# Reading the interface between a minibinder and MqsR

A glycine sits in a surface loop of MqsR, with a leucine and an isoleucine on either side and aspartates just beyond them. Having no side chain, it leaves the backbone open to an approaching protein. A neighboring loop adds a proline and a cysteine, making a small nonpolar patch with an acidic rim. MqsR is an mRNA interferase from Pseudomonadota, and here it was the target for a helical minibinder of 79 residues.

Target sequence: MEKGTPHCKLPVVKALVEAGQVRATASAFSGARDLGIDDLDGMCAVVLALTGADFYKSMTTHADHRVWQDVYRGKTPCGDEVYLKLTVIDGVLIVSFKEL

Starting binder: NLLERIAQNKAPAEIRVLLMKMHRQIRQAKKRGELDRAERIKELREKVAAEFARLRENNASAEELIALHEAAKKGLAKQ

Predicted complex (target, then binder):
Amino acid sequence: MEKGTPHCKLPVVKALVEAGQVRATASAFSGARDLGIDDLDGMCAVVLALTGADFYKSMTTHADHRVWQDVYRGKTPCGDEVYLKLTVIDGVLIVSFKEL
Amino acid sequence: NLLERIAQNKAPAEIRVLLMKMHRQIRQAKKRGELDRAERIKELREKVAAEFARLRENNASAEELIALHEAAKKGLAKQ
């Protein structure tokens, strides 16, 4: 299932990230590495730079249609475009972080 | 103390940007067939990233982070 509005409000996501309540999957770390980003703080910088205009879509997981993930088209500080997928489960989980 | 706090916040971000720039230059050098240059930048990037991680783990001062950033910029300029 997909929808055109964020499941979790971006200001809430950013507040959780600023509070350090953030983690990432192994695949997100691998994608960040491919973009020259070596740590979670570097990935968080991309999240904190997001705007509402960067929102692409929200979608449910294949495994559980009740779990929503918000997708953004973000940018690194060097201007590389990033496919960024996140959800809020006990803080922010960065599910995907990869070059567009 | 304010100046120290500003430098402490800015210096890690500047090092991350430099590491991303090195990454882009490695990719560009490989595309151009400049394999020796790509390897030299890769080795430099690995050393800088390792030192950055070590400094962060040890809560290094802003001065130490600034010194790393300046040394890394000079090292990259030689490549």

All structures and binding effects below came from model predictions, and experiments might tell a different story.

In the starting complex, the binder's first helix lay across the site. Its Met20 rested on the target's Gly36, Ile37, Pro77 and Cys78, with binder residues Val17 and His23 making contacts on either side. Arg16, Arg24 and Arg27 from that helix, and Arg45 from the second, formed salt bridges with the target's acidic residues. Each candidate made one or two replacements in the parent sequence, meaning the best binder up to that point, and was compared with it.

## 1. Alanine in place of Asn9

The first candidate put alanine in place of Asn9, a residue on the binder's first helix with no steady target contact. It ranked about the same as the parent sequence and was not kept. The alanine made no lasting contact either. Alanine generally suits a helix better than asparagine does, but any such benefit went unseen here.

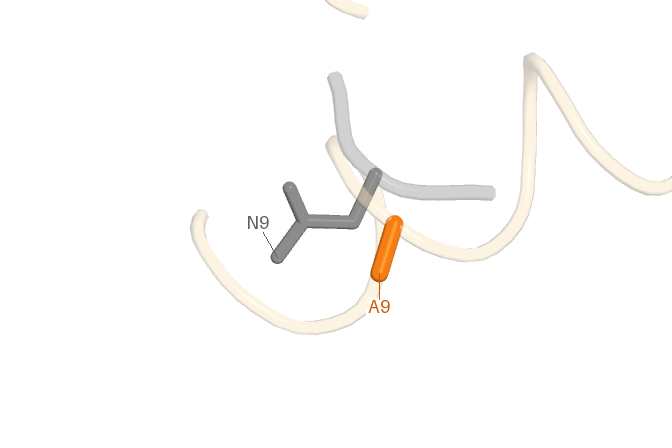
Alanine in place of Asn9, with the old side chain in gray and the new one in orange; target residues, blue in the close-ups, are too distant to appear here. Dashes in these pictures mark polar contacts in a single prediction; a bond that most other predictions lack is treated as absent in the text.

## 2. Isoleucine in place of Lys21, glutamine in place of His23

Two replacements came together on the first helix: isoleucine in place of Lys21, which only grazed the target's Cys78, and glutamine in place of His23. The histidine had leaned on the target's Asp34, Leu35 and Gly36 and hydrogen bonded to the Asp34 backbone. The pair was predicted to improve binding, and this candidate became the parent sequence.

Ile21 still only grazed Cys78, while Gln23 lay against Leu35 and Gly36 without the histidine's hydrogen bond. The binder's Arg27 now bonded to the Asp34 backbone and gained a salt bridge with the target's Asp80, and its Arg45 settled against Gly36. A flexible glutamine may have left Arg27 more room, although neither replacement was tried alone, so the credit could not be divided.

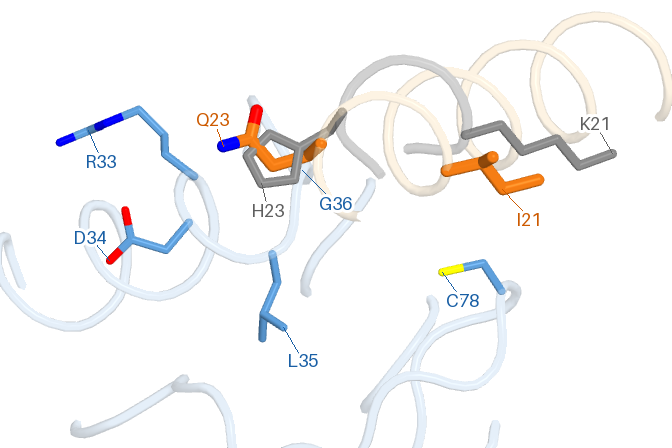
Glutamine in place of His23 and isoleucine in place of Lys21, with the target's Arg33, Asp34, Leu35, Gly36 and Cys78.

## 3. Glutamate in place of Lys74

On the binder's third helix, glutamate in place of Lys74 reversed the charge of a residue that had no stable contact with MqsR. By the score, the candidate was roughly level with the parent sequence, which stayed as it was. Glu74 also stayed clear of the target, probably too far from the acidic rim for its charge to matter.

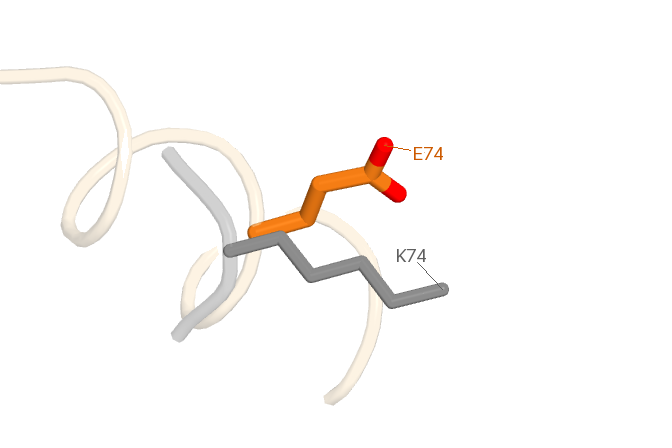
Glutamate in place of Lys74, with no target residue near enough to be drawn.

## 4. Lysine in place of Gln25

Lysine in place of Gln25 added a positive charge to the first helix, where the glutamine had made no lasting target contact. This candidate was superior by the score and was carried forward. Lys25 found no steady partner either, so the contacts did not explain the gain. A longer-range attraction to the acidic site was one possibility.

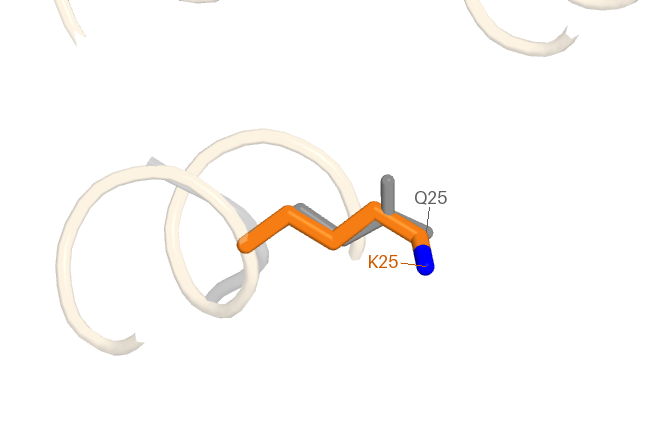
Lysine in place of Gln25, with no target residue within drawing range.

## 5. Alanine in place of Gln23 and Arg27

Next came alanine in place of both Gln23 and Arg27. In the parent's model, the glutamine touched the target's Asp34, Leu35 and Gly36, while the arginine hydrogen bonded to the Asp34 backbone and paired with Asp80 and Glu99. The candidate ranked far worse and was dropped.

The binder could no longer be placed on the target with confidence. Alanine has neither the reach nor the polar groups of these side chains, so this end of the interface presumably lost both packing and charge pairing. How much each replacement cost remained unknown.

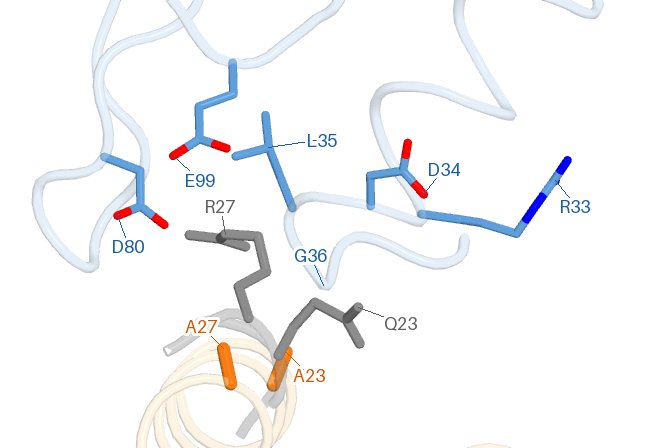
Alanine in place of Gln23 and Arg27, with the target's Arg33 through Gly36, Asp80 and Glu99.

## 6. Phenylalanine in place of Met20, tyrosine in place of Gln23

This candidate had phenylalanine in place of Met20 and tyrosine in place of Gln23. The methionine had spanned the target's two loops, touching Gly36, Ile37, Pro77 and Cys78, and the glutamine had covered Asp34 through Gly36. Together the replacements were predicted to impair binding severely, and neither was retained.

No reliable binding position emerged. Two rigid rings on successive helical turns may have been too bulky where the helix ran close to the target's backbone, though either one could have been responsible.

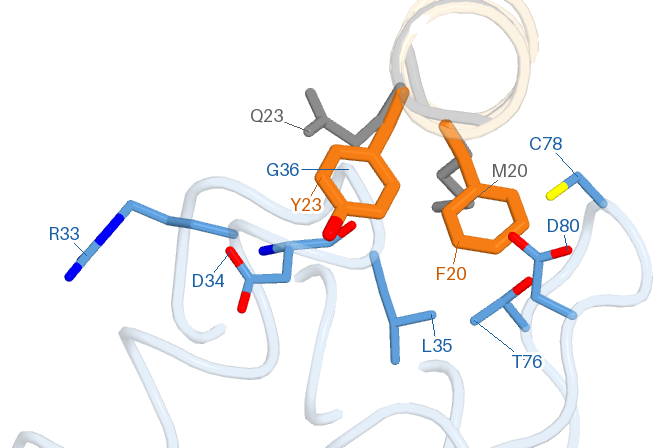
Phenylalanine in place of Met20 and tyrosine in place of Gln23, laid onto the parent's pose near the target's Asp34, Leu35, Gly36 and Cys78.

## 7. Leucine in place of Arg27, glycine in place of Ala49

Leucine in place of Arg27, the partner of the target's Asp34, Asp80 and Glu99, came with glycine in place of Ala49, a second-helix residue that just brushed the target's Asp38. The result was far inferior by the score, and the parent sequence stood.

The model gave no dependable arrangement for the complex. Leucine cannot form salt bridges or donate a side-chain hydrogen bond, and glycine tends to loosen helices, so both replacements were plausible causes.

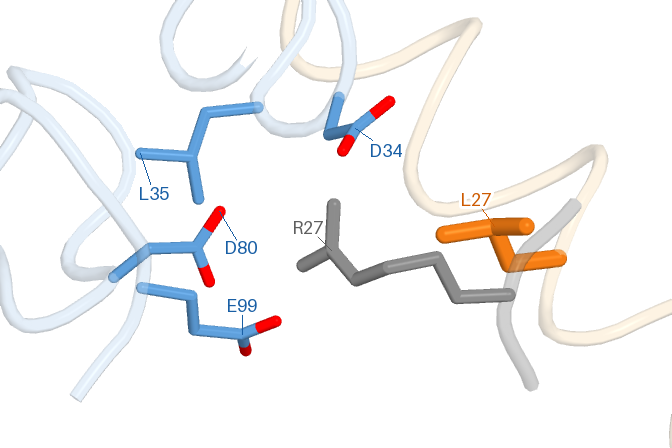
Leucine in place of Arg27, with the target's Asp34, Leu35, Asp80 and Glu99.

## 8. Tyrosine in place of Met20, leucine in place of Ile21

Tyrosine in place of Met20 changed the residue lying between the target's loops, and leucine in place of Ile21 changed a neighbor with only a glancing contact to the target's Cys78. Predicted binding was greatly impaired, so the candidate was set aside.

Its position on MqsR was uncertain. The tyrosine was the likelier cause, since it brought a stiff ring and a hydroxyl to a nonpolar contact, whereas leucine merely rearranged the atoms of a peripheral side chain. The pairing left that inference untested.

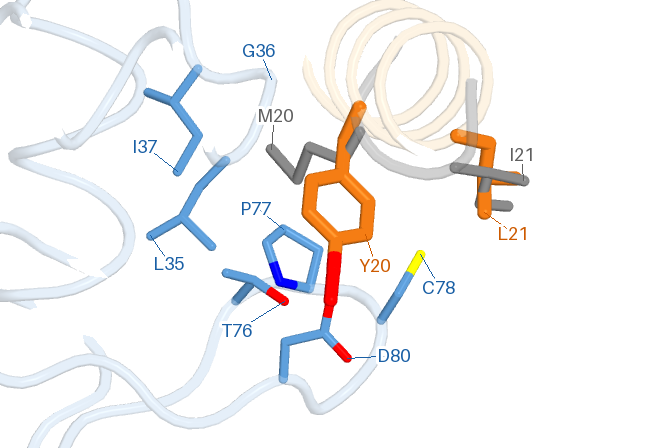
Tyrosine in place of Met20 and leucine in place of Ile21, with target residues including Gly36, Ile37, Pro77 and Cys78.

## 9. Asparagine in place of Arg45

On the second helix, asparagine in place of Arg45 altered a residue that lay against the target's Gly36, hydrogen bonded to its backbone and formed a salt bridge with Asp38. The candidate ranked worse and was not adopted.

Asn45 held no steady contact, and the binder took up a different pose. Asparagine can donate hydrogen bonds, but it is short and neutral. Arginine's length and charge probably let the second helix reach the loop and help fix the binder's orientation.

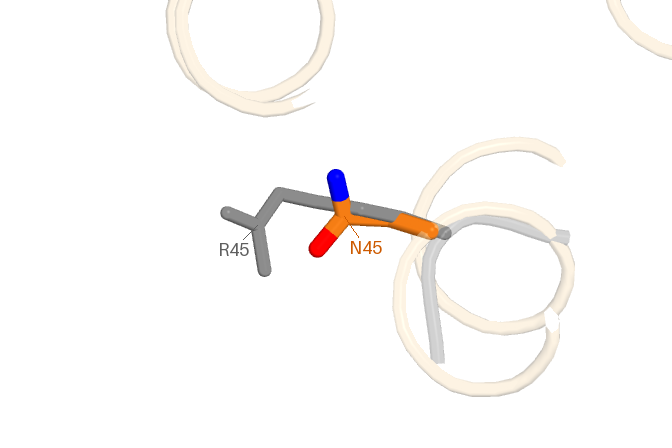
Asparagine in place of Arg45, with the old binder laid onto the new pose and no target residue close enough to show.

## 10. Glutamine in place of Arg16, tyrosine in place of Arg24

Glutamine in place of Arg16 was combined with tyrosine in place of Arg24. The first arginine had paired with the target's Asp39, and the second had paired with Asp80 while hydrogen bonding to the Cys78 backbone. By the score, this candidate was much inferior to the parent sequence and went no further.

No trustworthy pose was found. Losing positive charges on both sides of Met20 probably weakened the match to the acidic rim, and the tyrosine ring may also have fitted poorly. These effects could not be separated.

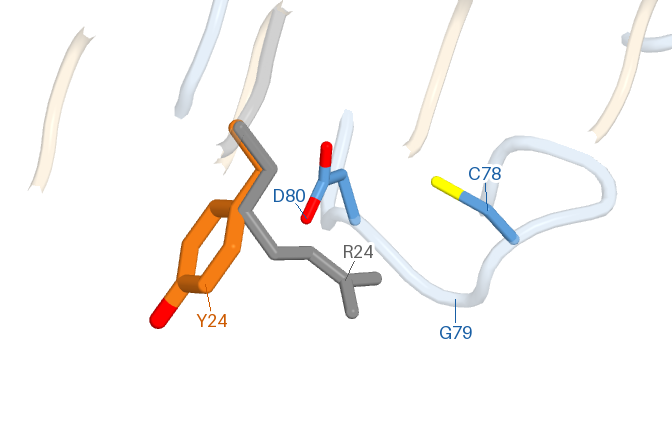
Tyrosine in place of Arg24, laid onto the parent's pose beside the target's Cys78, Gly79 and Asp80.

## 11. Tryptophan in place of Met20

Tryptophan in place of Met20 was the only replacement here, at the contact with the target's Gly36, Ile37, Pro77 and Cys78. It was predicted to impair binding sharply and was discarded.

As with the earlier candidates carrying a ring at this position, the binder had no convincing placement. This time the one replacement was enough. The space between the loops seemed to suit a slender, flexible chain better than a broad aromatic one.

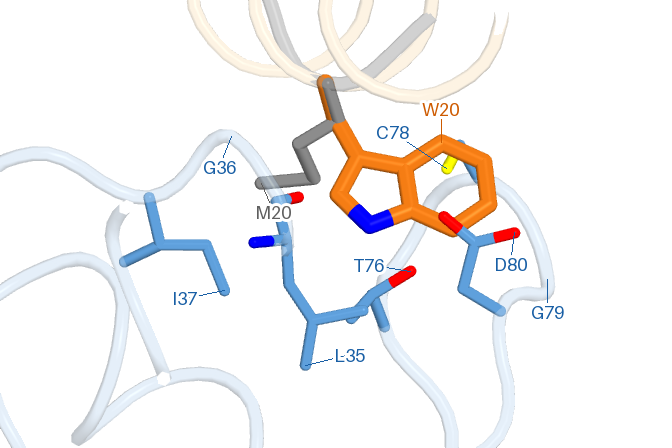
Tryptophan in place of Met20, laid onto the parent's pose among target residues including Gly36, Ile37, Thr76 and Cys78.

## 12. Phenylalanine in place of Arg27

Phenylalanine in place of Arg27 likewise came alone, where the arginine had linked the target's Asp34 backbone with Asp80 and Glu99. The candidate ranked far below the parent sequence, which was retained.

The model could not settle on a binding mode. Phenylalanine offers bulk but no positive charge or hydrogen bond donor, a lack shared by the alanine and leucine tried earlier. That pattern suggested that this corner of MqsR called for arginine's polar end.

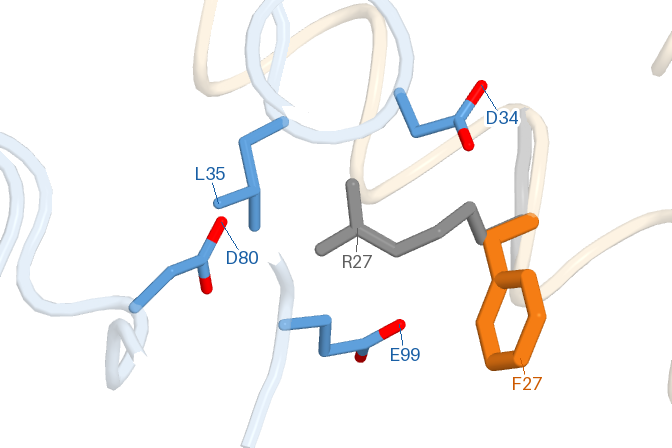
Phenylalanine in place of Arg27, laid onto the parent's pose near the target's Asp34, Leu35, Asp80 and Glu99.

## 13. Leucine in place of Met20

Leucine in place of Met20 put a branched side chain of similar size where methionine had touched both target loops. This candidate was far inferior by the score and was not kept.

Leu20 nevertheless touched the same four target residues plus Thr76, and the binder's Gln23 gained a hydrogen bond to the target's Asp34 backbone. The contacts therefore did not account for the drop. Methionine's unbranched shape may have fitted in a way that neither leucine nor the rings could copy.

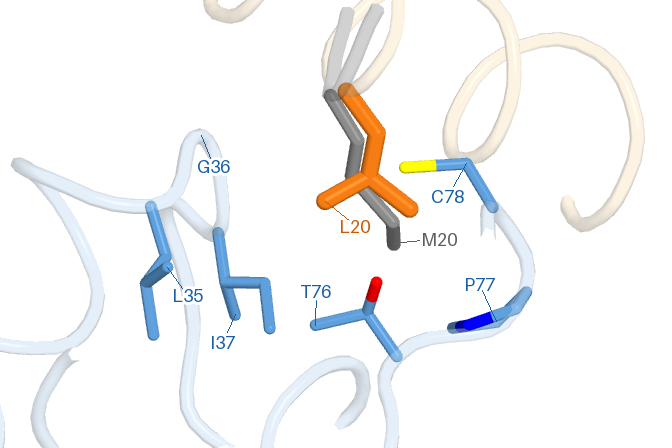
Leucine in place of Met20, with the target's Leu35, Gly36, Ile37, Thr76, Pro77 and Cys78.

## 14. Tyrosine in place of Leu19

Tyrosine in place of Leu19 changed a first-helix residue that made only faint contact with the target's Gly36 and Asp38. The prediction was for much weaker binding, and the leucine stayed.

The complex had no well-defined pose. The leucine's light contacts gave little explanation, but a longer ring could have crowded the target loop or disturbed the packing of the binder's own helices.

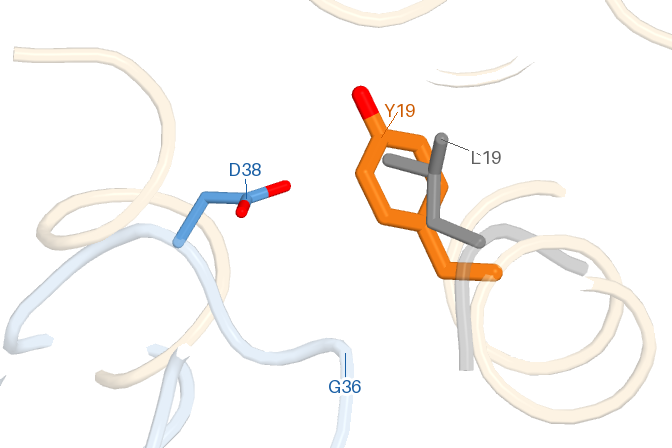
Tyrosine in place of Leu19, laid onto the parent's pose next to the target's Gly36 and Asp38.

## 15. Lysine in place of Pro12

Lysine in place of Pro12 affected a first-helix position with no persistent target contact. The candidate ranked better and became the new parent sequence.

Lys12 made no steady contact either, leaving the reason open. Proline lacks the backbone hydrogen used in helical hydrogen bonds, so replacing it may have steadied the helix. The added positive charge may also have suited the acidic site.

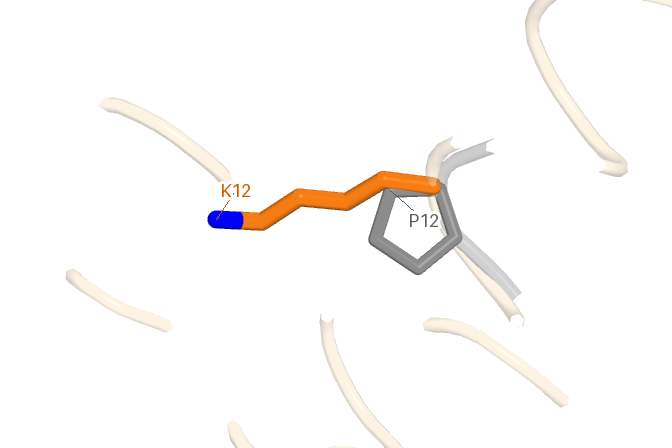
Lysine in place of Pro12, with no target residue close enough to appear.

## 16. Threonine in place of Arg16, histidine in place of Arg56

Threonine in place of Arg16 came with histidine in place of Arg56, on the second helix. In the current parent's model, both arginines formed salt bridges with the target's Asp39. The pair was predicted to impair binding and was not carried forward.

Neither new residue kept a steady contact. The binder's Val17 gained contact with the target's Cys78 and its Arg27 with Glu99, while its Arg45 no longer lay against Gly36. Leaving Asp39 without either partner was the likely cost, though the share of each arginine was unresolved.

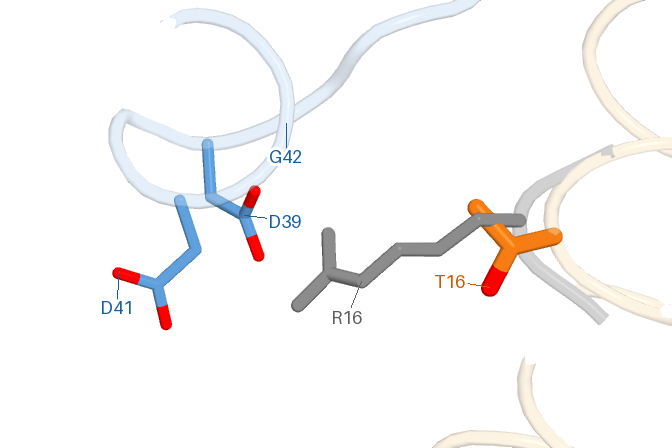
Threonine in place of Arg16, with the target's Asp39, Asp41 and Gly42.

## What the predictions favored for MqsR

The best design was candidate 15, with lysine in place of Pro12, isoleucine in place of Lys21, glutamine in place of His23 and lysine in place of Gln25. It ranked far better than the starting binder, and its interface was predicted with confidence.

Final binder: NLLERIAQNKAKAEIRVLLMIMQRKIRQAKKRGELDRAERIKELREKVAAEFARLRENNASAEELIALHEAAKKGLAKQ

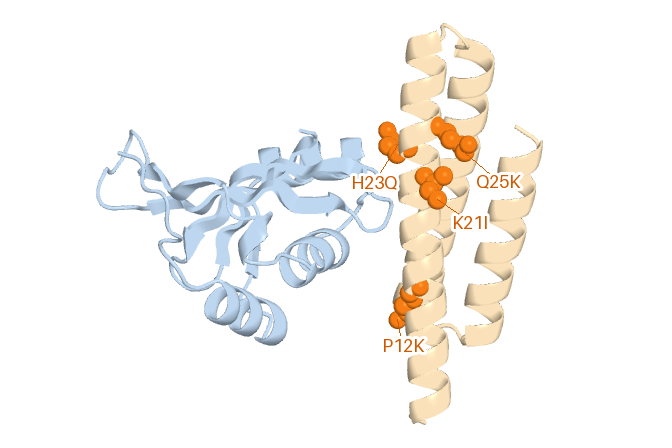
The whole final complex, with MqsR in pale blue, the binder in pale orange and the side chains that differ from the start as orange spheres.

At the center, the predictions favored a slim, flexible methionine at binder position 20, lying across the target's Gly36, Ile37, Pro77 and Cys78. Beside it they favored glutamine at 23, against the target's Leu35 and Gly36, although that arrived together with isoleucine at 21.

Around this core they favored long, positive side chains. The binder's Arg24, Arg27 and Arg45 each combined a salt bridge with a backbone hydrogen bond: Arg24 with the target's Asp80 and Cys78, Arg27 with Asp80 and Asp34, and Arg45 with Asp38 and Gly36. Binder residues Arg16 and Arg56 both paired with Asp39. The evidence was clearest for positions 27 and 45, which were each changed alone. Lysines at 12 and 25 also helped the ranking without steady target contacts.

The predictions argued against aromatic rings at binder positions 19, 20 and 27, against even leucine at 20, and against trading the arginines that met the acidic rim for neutral side chains.